Antibody Fv variants against the energy transducer TonB from Marinomonas

Target sequence: MAHNKRYPRASRRRNEEGVVSLSFVAHADGSVSDVSITKSSGYKRLDNAVLDMIKRSVPLPVFTKGMVESELRINLPVSFKLSDYR

Starting VH and VL, each numbered sequentially: VH: EVKLEESGGGLVQPGGSMKLSCATSGFTFSEYNMDWVRQSPEKGLEWVAEINNDPKLYATYYAESVKGRFTISRDDSKRRVYLQMNTLRAEDTGIYYCTGQLEEDRAFEYWGQGTLVTVSA VL: DVVMTQTPLSLPVSLGNQASISCRSSQSVLDSEDNTYLHWYLQKPGQSPKLLIYKVSNRFSGVPDRFSGSGSGTDFTLKISRVEAEDLGVYFCSQNAHIPYTFGSGTKLEIK

Here is the predicted structure of the unmutated complex.
């Protein structure tokens, strides 16, 4: 979930912004697999922040509640904009 | 002694498929992100794909030119890396190297000898 | 994409002389305080690339001390203080701060 997003301090100091596009498979037990950065922000640090965010969000209890399928592919854009930070 | 040995290259027609394999030994495989880098006379050295070492994610990255066509994978129990290549094009021709890097350095520390992929009608 | 520009493309040198190779990046390759992800490789004839220098100035294991790297910002230099026959081949720089990782086009070091 987006509330696990953390904007890296080094990226904020360097005015690094962008969108990281992530694809993964969510499973009924809340685990994820087949994780791919489908579009890099161009900054490995921002990409790594998104990977850390997903890792902190597993297990995904929201997605296991009410899932009809045993698994589901999720495509998730994650934005880093300085204007979103005080 | 560190060893990386690529295999599975050869001649293939455009639109074909091929799977490369890389057998590794002599280093702590689970600590390394693993990458494929290719080399051709036209484009020189070109990074192709990466799979990270985190067993919770094994997150992947792809060069734009191969995205949707190539799939990198790893089997840490066998210390192997794979590259599945689909919908091959003439511009995919080159020597494919298996290599790896520690995230803190991101330098390609160890390289195999390479396997030649030729995509020709 | 970060473009890595090497000069010269060909460097004829007499054995025993110094060689100097330049690498310029189209944007900063600094990722954190001390992590400048600029690396140098040597590809000897008929061989795969081998790591020489990582993060600007650190010699990889087994690399002789006649090899040194320097630079900052976007401008980087590899120096060979006393060229030996075993140093001949193609030198590549790379940046690994930004996806996609990119390489220079190479500098061929050859006997004058």

All structures were computed, and every effect on binding was a prediction from how the modelled interface was rated, not a measurement.

The first variant had valine in place of VH Leu57 (CDR-H2) and arginine in place of VH Glu103 (CDR-H3). Here the replacements lowered predicted binding. Neither this variant nor the starting Fv could be placed reliably on the target, so contacts offered no explanation. The parent sequence was kept.

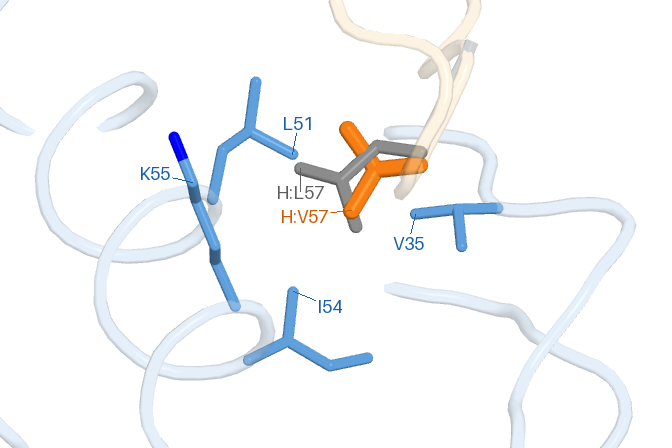
Valine (orange) in place of VH Leu57 (gray), with target Val35, Leu51, Ile54 and Lys55 (blue). Throughout, dashed lines are the polar contacts of just the one model drawn; some don't hold up in repeat predictions, and the text doesn't count them.

Against the target, the form with leucine in place of VH Asn52 (CDR-H2) and threonine in place of VH Asp105 (CDR-H3) was predicted to perform worse than the parent sequence. Its position on the target remained uncertain, and both replacements were dropped.

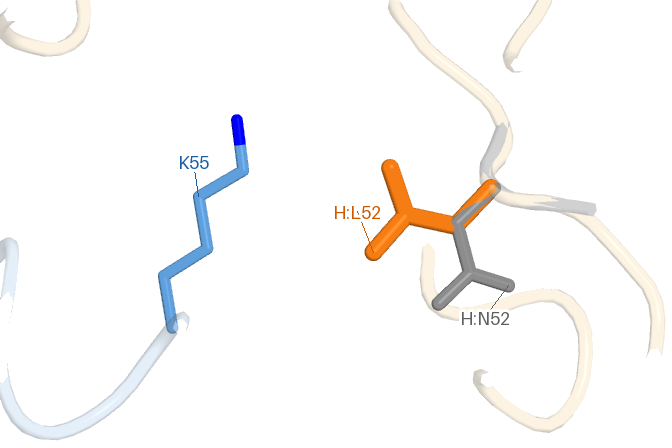
Leucine in place of VH Asn52, with target Lys55 and the old binder laid onto the new pose.

What tryptophan in place of VL Asp31 (CDR-L1) produced was weaker predicted binding. A small acid had become a bulky aromatic, but no dependable model showed which property mattered. Asp31 stayed.

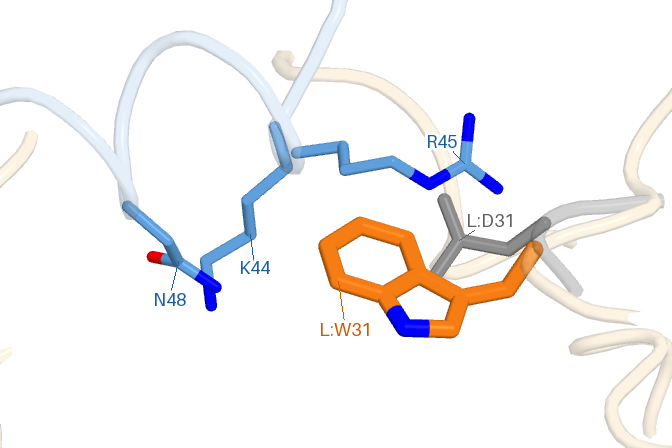
Tryptophan in place of VL Asp31, with target Lys44, Arg45 and Asn48.

Phenylalanine in place of VH Arg106 (CDR-H3), with arginine in place of VL Ala97 (CDR-L3), seemed to leave computed affinity lower. The binding geometry was again unresolved, and the pair was set aside.

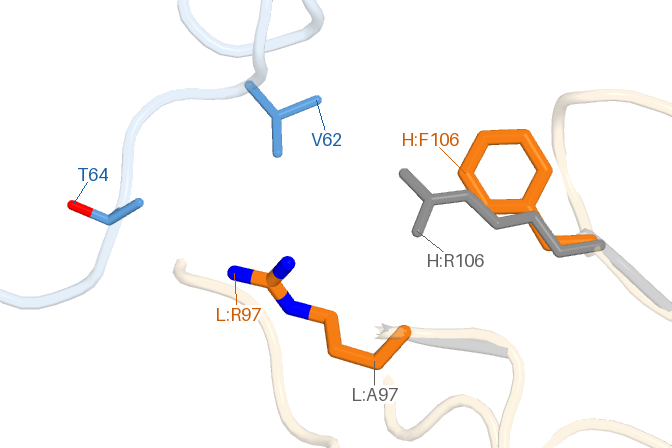
Arginine in place of VL Ala97 and phenylalanine in place of VH Arg106, with target Val62 and Thr64 and the old binder laid onto the new pose.

With isoleucine in place of VH Tyr58 (CDR-H2) and phenylalanine in place of VL Tyr101 (CDR-L3), the predicted interaction was about the same. Without a settled interface, this said little about either tyrosine. The parent sequence stood.

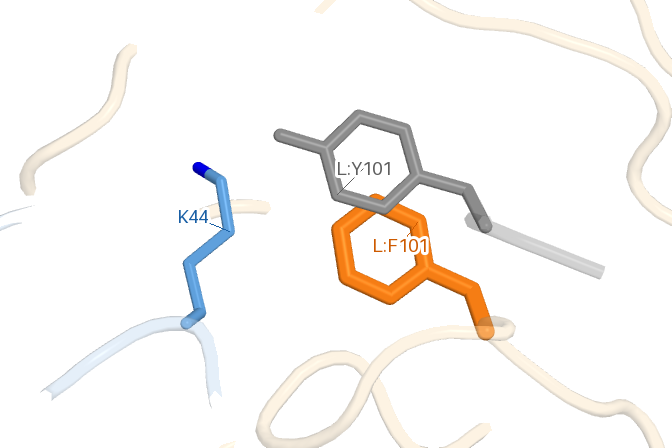
Phenylalanine in place of VL Tyr101, with target Lys44.

Here valine in place of VL Asp31 lowered predicted binding. There were still no trustworthy contacts, but a small hydrophobic residue had now fared poorly as well as a large one, hinting that the acid itself was useful. It was retained.

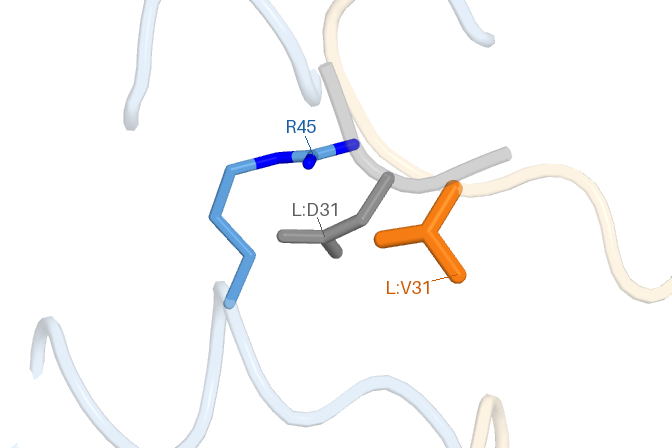
Valine in place of VL Asp31, with target Arg45.

The form with histidine in place of VH Lys56 (CDR-H2) and aspartate in place of VL Glu33 (CDR-L1) was predicted to outperform the parent sequence. A defined complex emerged, with His56 against the target's helical Asn48 and Leu51, and Asp33 forming a salt bridge with target Arg45. Shedding a positive charge may have suited this basic helix, though the two replacements could not be separated here. This variant became the parent sequence.

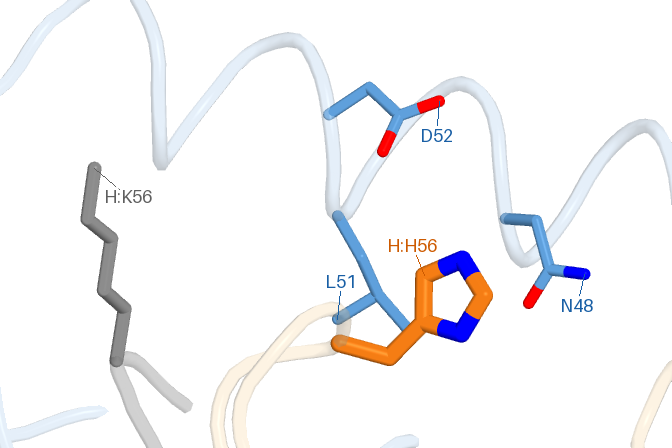
Histidine in place of VH Lys56, with target Asn48, Leu51 and Asp52 and the old binder laid onto the new pose.

What phenylalanine in place of VL Ser32 (CDR-L1) produced was much tighter predicted binding. The serine had touched target Ala10 and Arg14 and hydrogen-bonded to Arg45. The ring lay against target Arg14, Asn15, Glu16, Tyr43, Arg45 and Leu82, probably filling space that serine could not. The backbones of VL Leu30 and Asp31 gained hydrogen bonds to target Arg14, and Asp31 no longer sat close to the like charge of target Glu16. VH Asp54 took over from Pro55 in making a backbone hydrogen bond to target Lys55. Although VL Asp33 lost its salt bridge, Phe32 was carried forward.

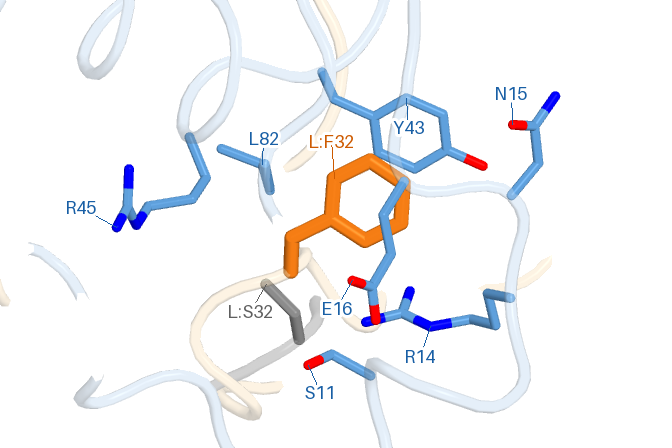
Phenylalanine in place of VL Ser32, with target Arg14, Asn15, Glu16, Tyr43, Arg45 and Leu82.

Leucine in place of both VH His56 and VL Asp31 seemed to leave computed affinity far lower. His56 had rested on target Asn48 and Leu51 and hydrogen-bonded to Asp52, while Asp31 had lain against target Arg45 and hydrogen-bonded to its backbone. Leucine side chains could make neither bond, and the complex lost its definition. Either replacement could have been responsible, and neither was kept.

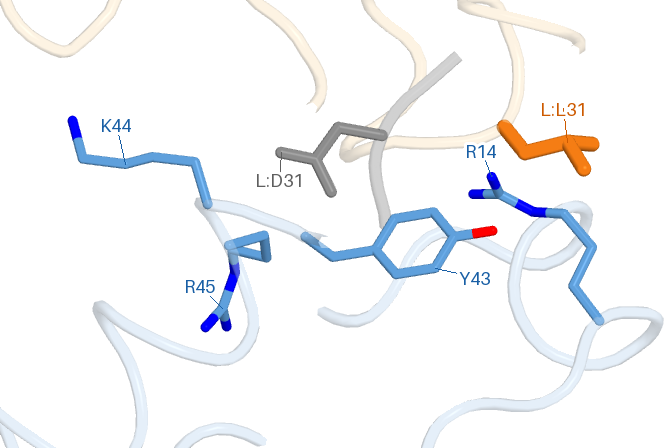
Leucine in place of VL Asp31, with target Arg14, Tyr43, Lys44 and Arg45 and the variant laid onto the earlier design's pose.

With glutamate back in place of VL Asp33, the predicted interaction was strongly disfavoured. Aspartate had nestled against target Arg45, whereas glutamate made no consistent contact. VL Asp31 also lost its hold on target Arg45, and VL Phe32 left target Tyr43, although VH Pro55 regained its bond to target Lys55. As the charge was unchanged, the extra methylene probably unsettled the fit of CDR-L1. Asp33 remained.

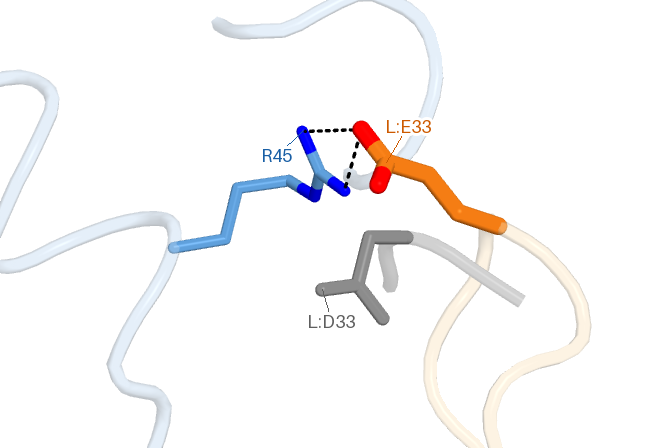
Glutamate in place of VL Asp33, with target Arg45 and the old binder laid onto the new pose.

Here tyrosine in place of VL Asp33, together with lysine in place of VL His98 (CDR-L3), sharply lowered predicted binding. The model no longer settled on one arrangement. Previously, Asp33 had met target Arg45, and His98 had leaned on target Tyr43 and hydrogen-bonded to the backbone of Gly42. Removing an acid and adding a base near target Lys44 and Arg45 was plausibly unfavourable. Both replacements were discarded.

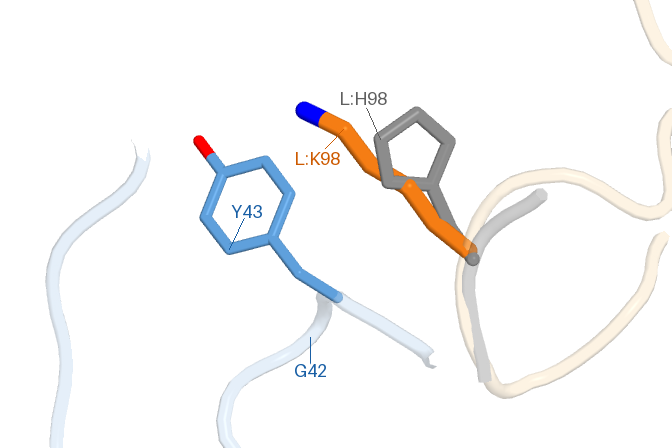
Lysine in place of VL His98, with target Gly42 and Tyr43.

The form with methionine in place of VH Tyr58 and leucine in place of VL Phe32 was predicted to perform worse than the parent sequence. Either residue at VH 58 only grazed target Val35. Leu32 kept target Glu16, Tyr43, Arg45 and Leu82 and added Leu46, but lost Arg14 and Asn15. VH His56 slipped off target Asn48 and Leu51, VH Asp54 traded its backbone bond to target Lys55 for simple contact, and VH Tyr61 gained a hydrogen bond to target Asp47. Losing the Phe32 ring was the likelier cause, though it was not tested alone. The parent sequence stood.

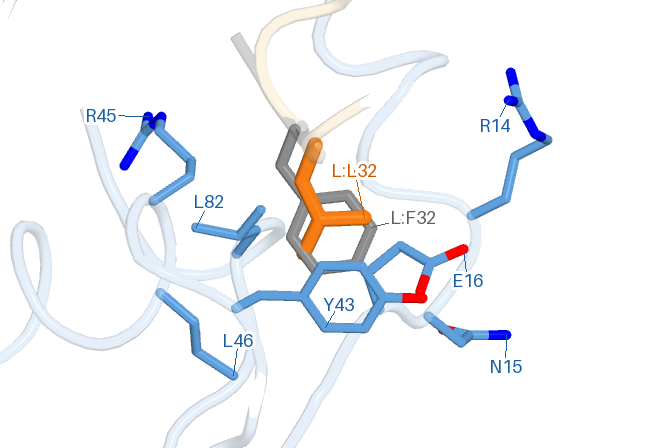
Leucine in place of VL Phe32, with target Arg14, Asn15, Glu16, Tyr43, Arg45, Leu46 and Leu82.

What threonine in place of VL Asp33 produced was far weaker predicted binding. The contact with target Arg45 gave way to an unresolved complex. Since both a longer acid and a small neutral residue had fared badly, the site appeared to need aspartate's length and charge together, and it was kept.

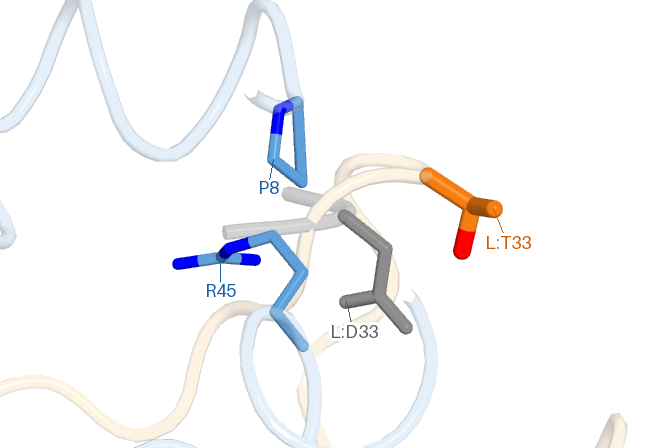
Threonine in place of VL Asp33, with target Pro8 and Arg45.

Alanine in place of VL Tyr101 seemed to leave computed affinity much lower. Tyrosine had hydrogen-bonded to target Lys44, and with alanine the Fv could not be placed reliably. The ring may have mattered as well as the hydroxyl, since phenylalanine had been tolerated, albeit in a paired variant with no settled interface. Tyr101 stayed.

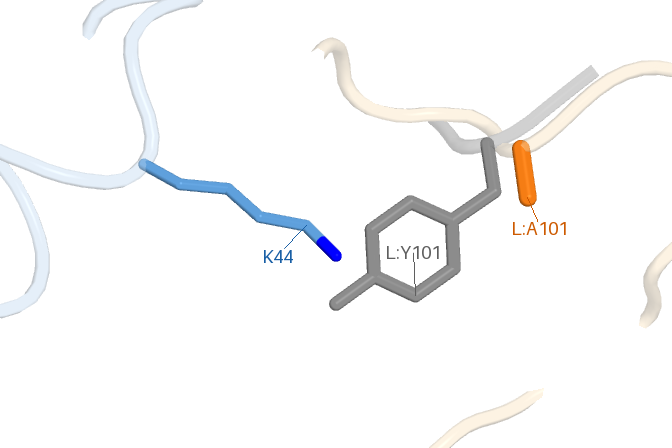
Alanine in place of VL Tyr101, with target Lys44.

With methionine in place of VH Leu57, the predicted interaction was essentially unaffected. Methionine kept leucine's contacts with target Val35, Ile54 and Lys55 and also reached Val32. This largely hydrophobic patch apparently accepted either side chain, with no benefit from the extra reach. Leucine was retained.

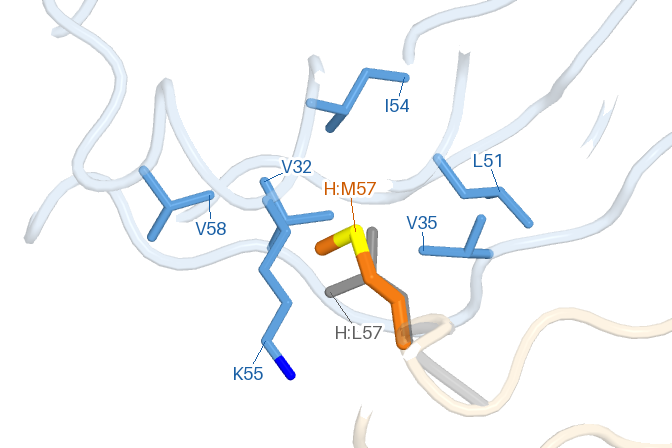
Methionine in place of VH Leu57, with target Val32, Val35, Leu51, Ile54, Lys55 and Val58.

Here proline in place of VL Ile99 (CDR-L3) raised predicted binding. Both residues lay against target Ser40 and Lys44, and the differences arose elsewhere. VH Tyr61 gained a hydrogen bond to target Asp47, VL Asp31 gained one to the backbone of target Lys44, and VL His98 settled against target Gly42, while VL Leu30 lost its bond to target Arg14. The compact, rigid proline may have held the loop in a better-fitting shape. It entered the parent sequence.

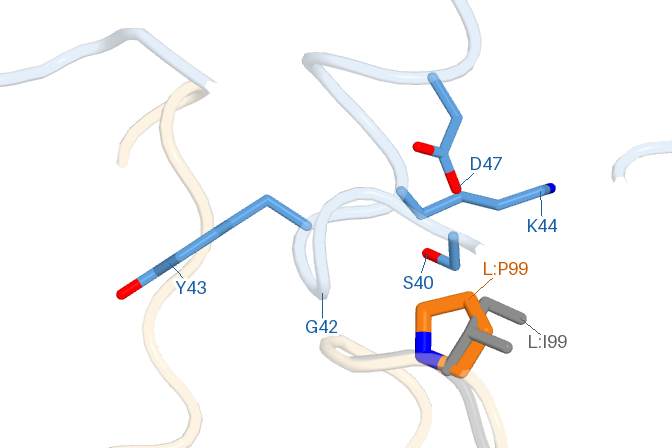
Proline in place of VL Ile99, with target Ser40, Gly42, Tyr43, Lys44 and Asp47.

The form with tryptophan in place of VL Pro99 was predicted to perform far worse than the parent sequence. Tryptophan still touched target Ser40 and Lys44 and added a hydrogen bond to Asp47, while VL Phe32 and Tyr101 gained packing against target Leu46 and Lys44, respectively. However, VH Tyr61 lost its contact with target Lys44 and its bond to Asp47, and VH Leu57 left target Leu51. The bulky indole probably displaced VH, and proline was kept.

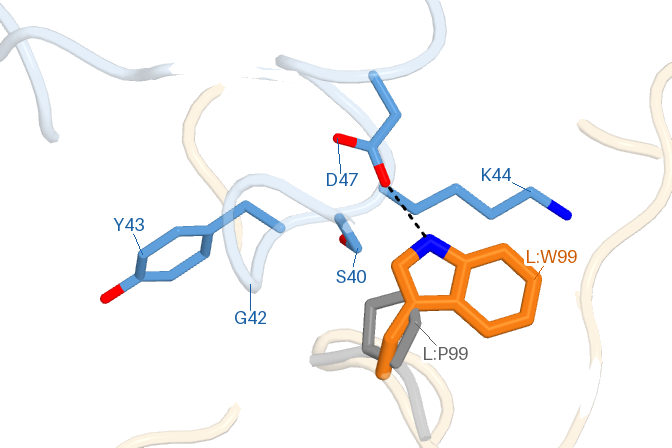
Tryptophan in place of VL Pro99, with target Ser40, Gly42, Tyr43, Lys44 and Asp47.

The best design carried VH His56 and VL Phe32, Asp33 and Pro99. It had a well-defined modelled interface and was predicted to bind far better than the starting Fv.

Final sequence: VH: EVKLEESGGGLVQPGGSMKLSCATSGFTFSEYNMDWVRQSPEKGLEWVAEINNDPHLYATYYAESVKGRFTISRDDSKRRVYLQMNTLRAEDTGIYYCTGQLEEDRAFEYWGQGTLVTVSA VL: DVVMTQTPLSLPVSLGNQASISCRSSQSVLDFDDNTYLHWYLQKPGQSPKLLIYKVSNRFSGVPDRFSGSGSGTDFTLKISRVEAEDLGVYFCSQNAHPPYTFGSGTKLEIK

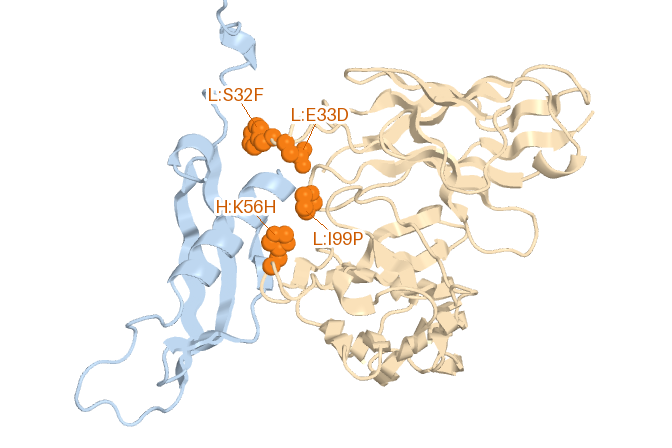
The whole final complex, with the target pale blue, the binder pale orange and side chains differing from the start as orange spheres.

Overall, the predictions favoured a binder gripping the target's basic helix and the loop before it. Target Lys44 drew salt bridges from VH Glu50 and Glu103, a hydrogen bond from VL Tyr101 and a backbone bond from VL Ala97. Around target Tyr43 and Arg45, the preferred arrangement was aspartate at VL 31 and 33, with an aromatic ring at VL 32 extending to target Glu16 and Leu82. Histidine at VL 98 and a compact proline at VL 99 suited target Ser40 to Lys44.

In VH, His56 met target Asn48, Asp54 paired with target Lys55, and leucine or methionine at 57 covered target Val35 and Ile54. Framework Thr60, Tyr61 and Lys67 bonded to target Val35 through Thr38 and Asp47, though they were never varied. The predictions argued against hydrophobic residues at VL 31, longer or uncharged ones at VL 33, bulk at VL 99 and truncation of VL Tyr101. They also suggested that a new contact was worth little if it disturbed the rest of the interface.